The target was the cell division protein SepF from Mycoplasmatota, possibly just one domain of it: MAKNKKAFDRVEFVLFNDDIDVLKTADKLLEGRPLIVNFEEFDKIEANKILTFLSGVIYALDGEIEQIQDKIFLFATKEDYKDGSLRKFVREHKE

The starting nanobody, numbered sequentially along its chain, was: EVQLQASGGGLVQAGGSLRLSCAASGSIFSIFSMAWYRQSPGKERELVAKSSASSTKYADSVKGRFTISNDAAKNTVDLQMNSLKPEDTAVYYCNAYVVPDEGEVLKLEEVWGQGTQVTVSS

Structure prediction before any mutation:
């Protein structure tokens, strides 16, 4: 049952590159999927454009963006943070 | 499925050195982080060292004495432990956050290895 999964177990990993569809990525957030997104293949200008777009999406979902490491961001809702699994992951990896 | 294999533990005199090694095997898209934790009797498991693409962390008690290193081509992480003290005695556990190569959907998974005993005698 979905109820027994921790939020971390529902997280999807996305390595952004030119082949990744930003709108399909947003759809995952809209479906309730927390995401870890890595922008290492993008320069700062292009990564910021995508970050800005996805920020609007996560804001509408009552969610947050957490920068975990350079160019690596967690997108999740406040509801996703309630079971503590995402906070544990962030605490273990944040610089 | 991804598995971790730890090796290199043993008995050593205070002031000595040991090198632990941890290898990840299985179908792997990428490794997000690899880490060493340790646990002494009656204590909670604690982070010793963690390596990820953009950062390296050490527990304060091991800084300057322990060095974590990785080999991305081999999917391994080593812990070089120098100037060992009796208080370093513990079971050491390898930990990794990995992205298995499952085709269409990528997910992060936390994986633990078997513990390896390190004993530092005075």
């Amino acid at each position: 049952m979905a109820k027994n999964k921790k939020a971390f177990d529902r997280v999807e990993f996305v390595l952004f590159n030119d082949d990744i569809d930003v709108l399909k990525t947003a759809d995952k957030l809209l479906e309730g999927r927390p995401l870890i997104v890595n922008f290492e293949e993008f320069d700062k200008i292009e990564a910021n454009k995508i970050l800005t777009f996805l920020s609007g999406v996560i804001y509408a979902l009552d969610g947050e963006i957490e920068q975990i490491q350079d160019k690596i961001f967690l997108f999740a809702t406040k509801e996703d943070y309630k079971d503590g699994s995402l906070r544990k992951f962030v605490r273990e990896h944040k610089e | 499925e991804v598995q971790l294999q730890a090796s290199g533990g043993g008995l050593v005199q205070a002031g000595g050195s040991l090198r632990l090694s941890c290898a990840a095997s299985g179908s792997i898209f990428s490794i997000f982080s690899m880490a060493w934790y340790r646990q002494s009797p009656g204590k909670e498991r604690e982070l010793v060292a963690k390596s990820s693409a953009s950062s390296t962390k050490y527990a304060d008690s091991v800084k300057g004495r322990f060095t974590i290193s990785n080999d991305a081509a081999k999917n391994t992480v080593d812990l070089q432990m120098n100037s060992l003290k009796p208080e370093d005695t513990a079971v050491y556990y390898c930990n990794a956050y990995v992205v298995p190569d499952e085709g269409e959907v990528l997910k992060l998974e936390e994986v633990w290895g078997q513990g390896t005993q390190v004993t530092v005698s005075s």

All structures and binding effects here were predicted by a model, and experiments might tell a different story.

## Y97K and L106P

The first mutant combined Y97K and L106P in CDR3 and scored far below the starting design, the initial baseline. Y97 had rested against the target's F8, F89 and H93 and hydrogen-bonded to K88 and E92, while L106 had made a backbone hydrogen bond with the target's F13. Lysine lacks an aromatic ring, and proline has no backbone NH to donate, so either substitution could explain why no reliable complex was predicted.

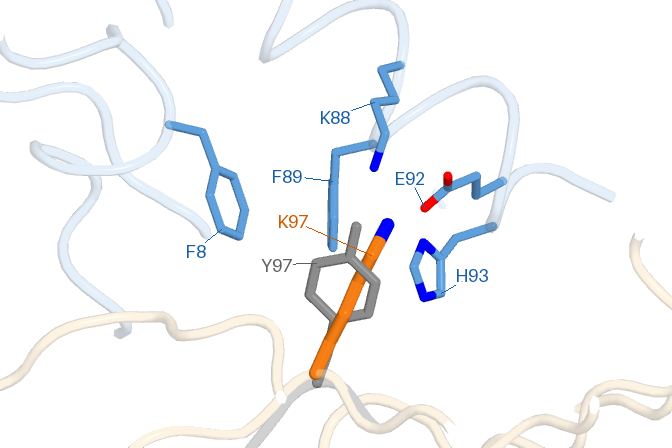
Y97K laid onto the baseline pose near target F8, K88, F89, E92 and H93, with the old side chain gray, the new one orange and target residues blue. The close-ups each come from a single predicted structure, whose polar contacts are dashed; some don't hold up in repeat predictions, and the text doesn't count them.

## F32I, K50N, V105R and E110V

Together, F32I, K50N, V105R and E110V were predicted to be very harmful, and the model could not place the binder with confidence. In CDR1, F32 had packed against the target's I72, F89 and H93. K50 in CDR2 had touched target E92, while in CDR3, V105 had touched target E12 and E110 had formed a salt bridge with target K88. An aromatic ring and a charge pair disappeared at once, so the loss could not be assigned to one substitution.

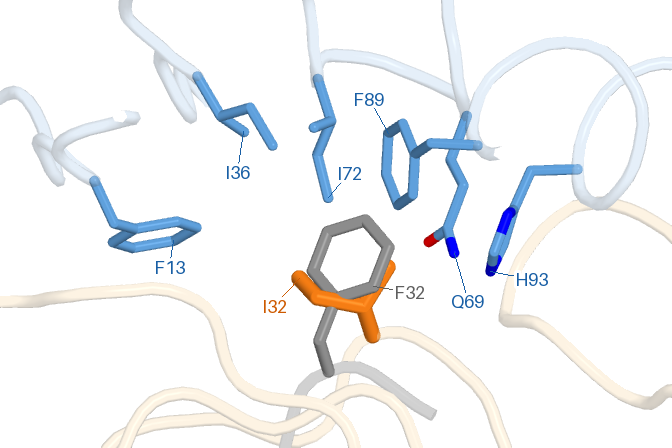
F32I with target F13, I36, Q69, I72, F89 and H93.

## L106I

Predicted affinity fell with L106I alone, and the pose became uncertain. L106 had engaged the target's strand residue F13 through both its backbone and its side chain. Isoleucine is the same size as leucine but branches closer to the backbone, which may have made it harder to keep both interactions.

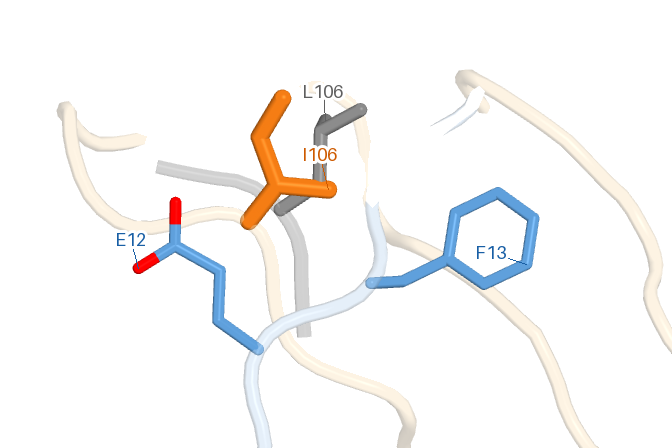
L106I beside target E12 and F13.

## K50E

The charge reversal K50E was predicted to diminish binding sharply, leaving no dependable pose. The lysine had lain against E92, an acidic residue on a target helix. A glutamate there would put two negative charges side by side, making repulsion the likely explanation.

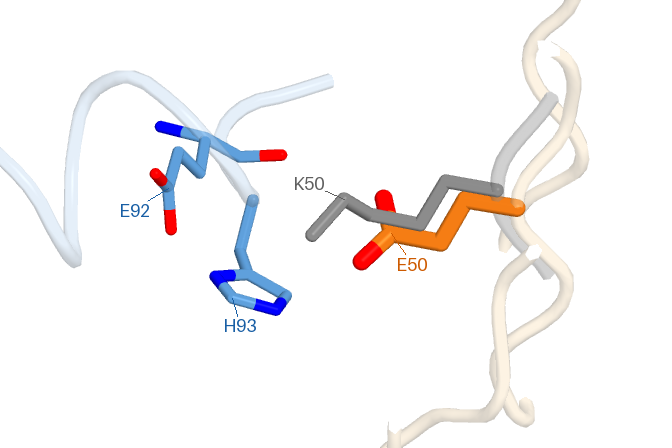
K50E near target E92 and H93.

## V99I and L108I

The CDR3 pair V99I and L108I scored above the baseline and replaced it. I99 packed against the target's F13, as valine had, but with an extra carbon. I108 kept leucine's contacts with target F8 and F89 and also reached F13 and I36. The binder's K107 also no longer sat near the like-charged target K5. Fuller coverage of this hydrophobic patch plausibly helped, though the two substitutions were not tested separately.

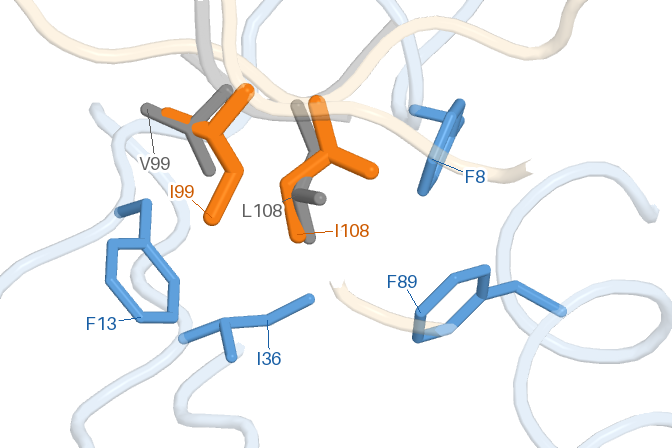
L108I and V99I among target F8, F13, I36 and F89.

## I99V and V105I

Reverting position 99 with I99V while adding V105I was predicted to be harmful. Position 99 still touched the target's F13 and position 105 still touched its E12, so the contacts did not explain the decline. It was consistent with isoleucine fitting better at 99, but V105I could also have contributed.

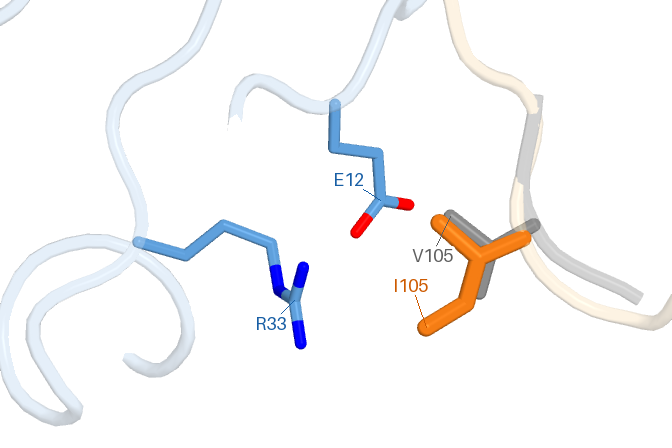
V105I with target E12 and R33.

## F32N and I99L

With F32N and I99L, predicted affinity fell steeply and no convincing pose remained. In the baseline, F32 lay against the target's F13, I72, F89 and H93, and I99 also leaned on F13. A small, polar asparagine seemed poorly suited to that largely hydrophobic site, although leucine's different branching at 99 may have added to the loss.

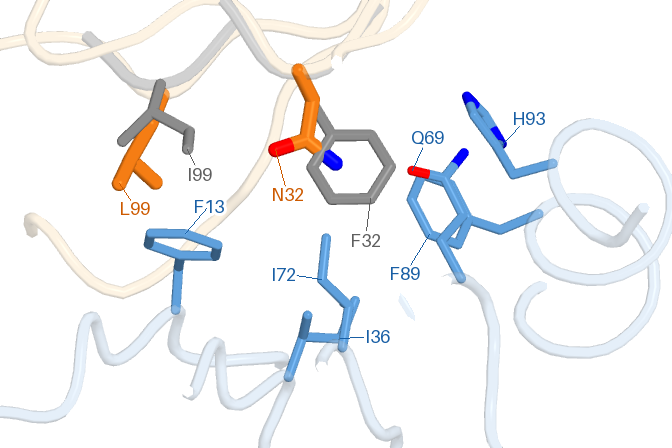
F32N and I99L laid onto the baseline pose, with target F13, I36, Q69, I72, F89 and H93.

## K50R and I108V

K50R with I108V was predicted to be harmless but no improvement, so the baseline stayed. R50 kept lysine's hydrogen bond to the backbone of target E92, added a salt bridge to that residue, and packed against it and H93. The smaller V108 held on to target F8 and F13 but lost I36 and F89, and the binder's K107 was again near target K5. Gains and losses may have cancelled, or neither may have mattered much.

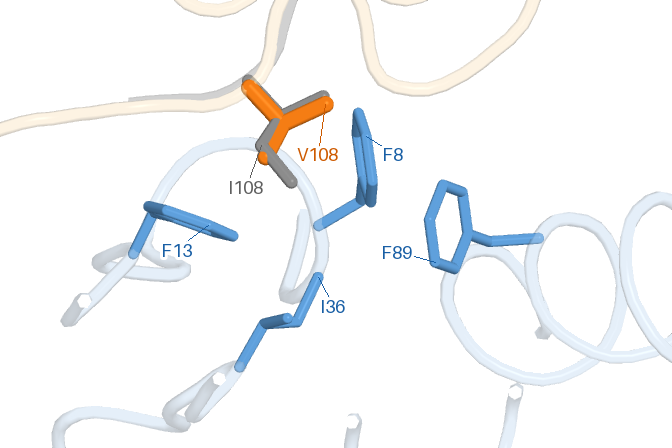
I108V with target F8, F13, I36 and F89.

## S30R

S30R, in CDR1, was predicted to boost binding and became the baseline. Serine had made no lasting contact with the target, whereas the longer, positively charged arginine formed a salt bridge with E40 on a target loop. This was the only substitution, so the gain belonged to it, most likely through the new charge pair.

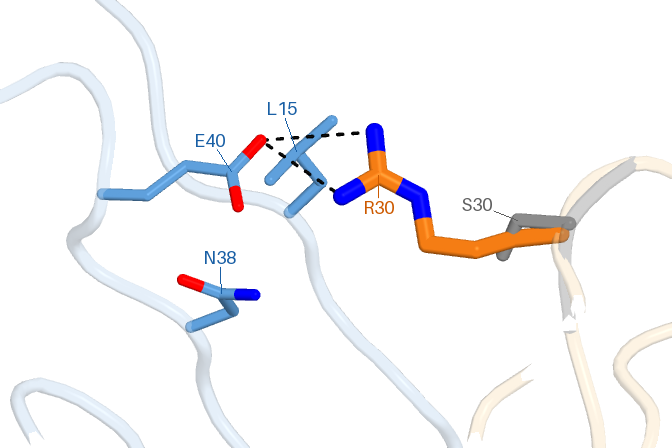
S30R near target L15, N38 and E40.

## K50N, A53P, P100E and V105I

Predicted affinity rose again with K50N, A53P, P100E and V105I, and all four were carried forward. In CDR2, P53 packed against the target's Q69 and I72, where alanine had only grazed Q69. Its neighbor S54 gained backbone-mediated hydrogen bonds with target Q69 and D70, perhaps because proline steadied the loop. N50 gave up lysine's hydrogen bond and only brushed target E92 and H93, suggesting that a positive charge was dispensable there.

In CDR3, position 100 made no steady contact before or after, I105 stayed against target E12, and I108 traded target F13 for V11. No single substitution could be credited.

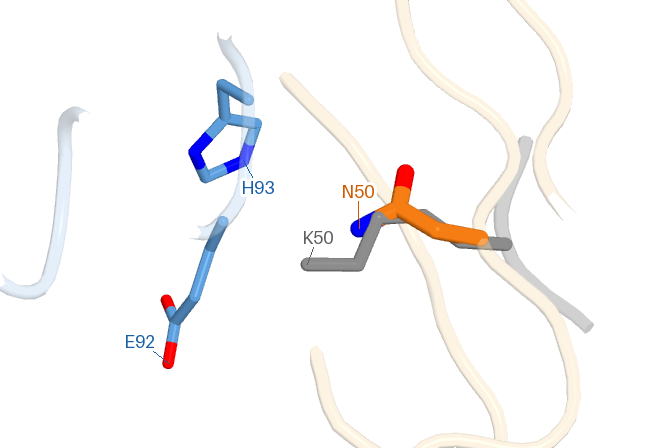
K50N beside target E92 and H93.

## S33T and I105T

The mutant carrying S33T and I105T scored below the baseline. In CDR1, T33 kept serine's hydrogen bond to the target's H93 and added packing against it, while T105 still touched target E12. The losses appeared in CDR2, where S54 and K57 dropped their hydrogen bonds to the backbones of target D70 and E92, respectively. The extra methyl group at 33 may have nudged the binder, but the smaller, more polar residue at 105 could not be ruled out.

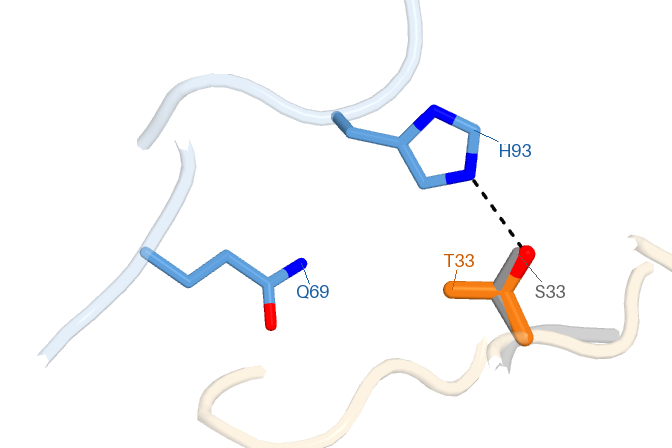
S33T with target Q69 and H93.

## S55Q and I108L

S55Q and I108L together were predicted to diminish binding. In CDR2, serine had hardly touched the target, while Q55 hydrogen-bonded to the backbone of target H93 and packed against E95. However, the neighboring S54 swapped a hydrogen bond to target Q69 for simple packing, and L108 kept target F8 and F89 but lost V11 and I36. These losses may have outweighed the new contacts.

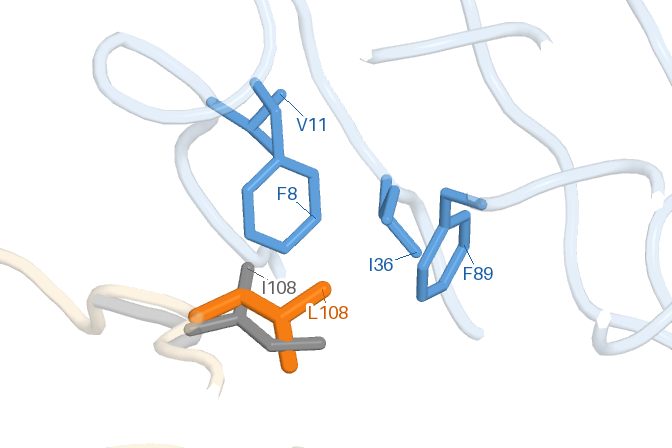
I108L with target F8, V11, I36 and F89.

## R30L and Y97N

Combining R30L with Y97N sent predicted affinity far down, with no trustworthy pose. Leucine could not maintain the salt bridge to the target's E40. Asparagine was probably too short to replace tyrosine's packing against target F8, F89, E92 and H93, or its hydrogen bonds to K88 and E92. Earlier designs had docked without R30, which made Y97N the stronger suspect.

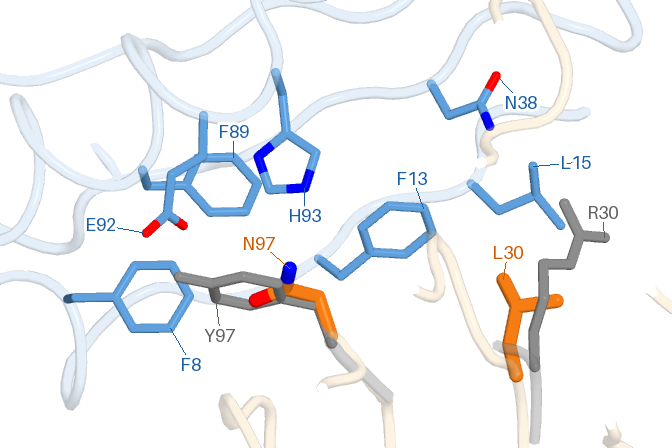
Y97N and R30L laid onto the baseline pose, with target F8, F13, L15, N38, F89, E92 and H93.

## I99N

On its own, I99N was predicted to be very harmful, and the binder could no longer be placed reliably. Isoleucine had packed against the ring of the target's F13. Valine had also supported a docked complex, so the trouble was probably asparagine's polar amide facing a nonpolar surface.

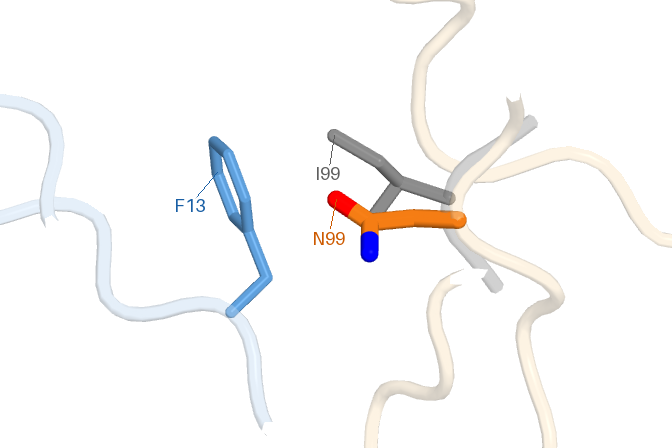
I99N laid onto the baseline pose beside target F13.

## F32V and S52T

F32V paired with S52T scored far below the baseline. V32 still touched the target's F89 and H93 but no longer reached F13 or I72. In CDR2, T52 lost serine's hydrogen bond to target Q69 and only skimmed H93. P53 also came away from target Q69 and I72, and S54 lost its backbone bond to Q69. Either an underfilled site at 32 or crowding at 52 could have loosened this side of the interface.

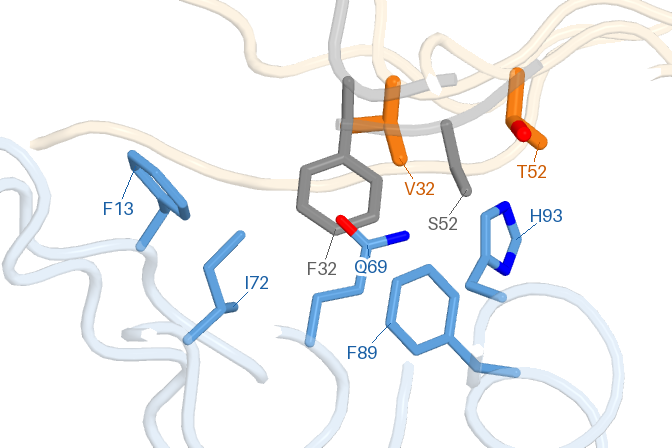
F32V and S52T with target F13, Q69, I72, F89 and H93.

## P53Q

P53Q left predicted affinity essentially unchanged and was not kept. Glutamine replaced proline's packing on the target's Q69 and I72 with glancing contacts to those residues, N38 and E40. The binder's S54 lost its backbone-mediated bonds with target Q69 and D70, while K57 gained packing against target E95. Proline and the bonds that accompanied it thus appeared not to be essential.

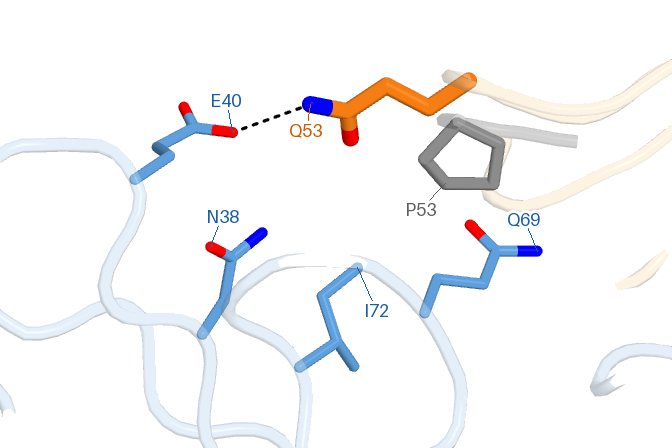
P53Q near target N38, E40, Q69 and I72.

## F32L

F32L was predicted to diminish binding greatly, and the model found no reliable pose. Phenylalanine had spanned the target's F13, I72, F89 and H93. Leucine is also hydrophobic, so this single substitution suggested that the site needed the size and flat shape of an aromatic ring. That reading also fitted the earlier mutants with isoleucine, asparagine or valine here.

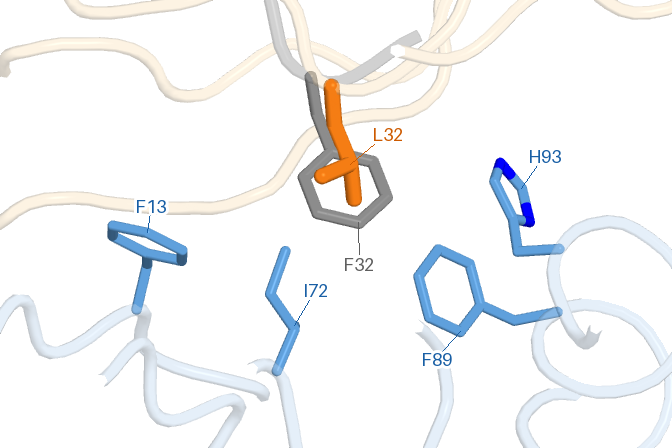
F32L among target F13, I72, F89 and H93.

## The resulting design

The best design carried S30R, K50N, A53P, V99I, P100E, V105I and L108I. It scored far above the starting nanobody and had a confidently predicted interface.

Its sequence was: EVQLQASGGGLVQAGGSLRLSCAASGSIFRIFSMAWYRQSPGKERELVANSSPSSTKYADSVKGRFTISNDAAKNTVDLQMNSLKPEDTAVYYCNAYVIEDEGEILKIEEVWGQGTQVTVSS

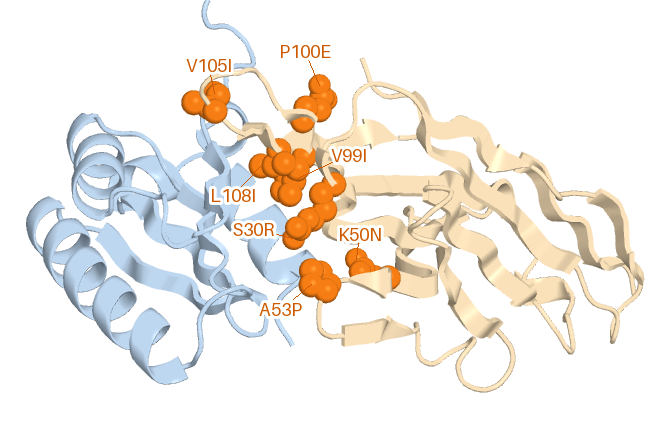
The whole final complex, with the target pale blue, the binder pale orange and side chains that differ from the start shown as orange spheres.

## What SepF wants from a binder

The predictions favored close packing over the target's F8, F13, I36, I72, F89 and H93. On the binder, that meant phenylalanine at 32, a branched hydrophobic residue such as isoleucine at 99, and leucine at 106 with its backbone bond to target F13. The best design also had tyrosine at 97 and isoleucine at 108, though these were only tested alongside other substitutions.

Around that core, the predictions favored arginine at binder position 30 to pair with target E40. The best design also retained small serines at 33, 52 and 54 for hydrogen bonds to target H93, Q69 and D70, and E110 opposite target K88. Position 53 accepted proline or glutamine, and position 50 accommodated lysine, arginine or asparagine.

The clearest things to avoid, by these predictions, were a smaller, nonaromatic residue at binder position 32, a polar one at 99, altered branching at 106, and a negative charge at 50 facing the target's E92.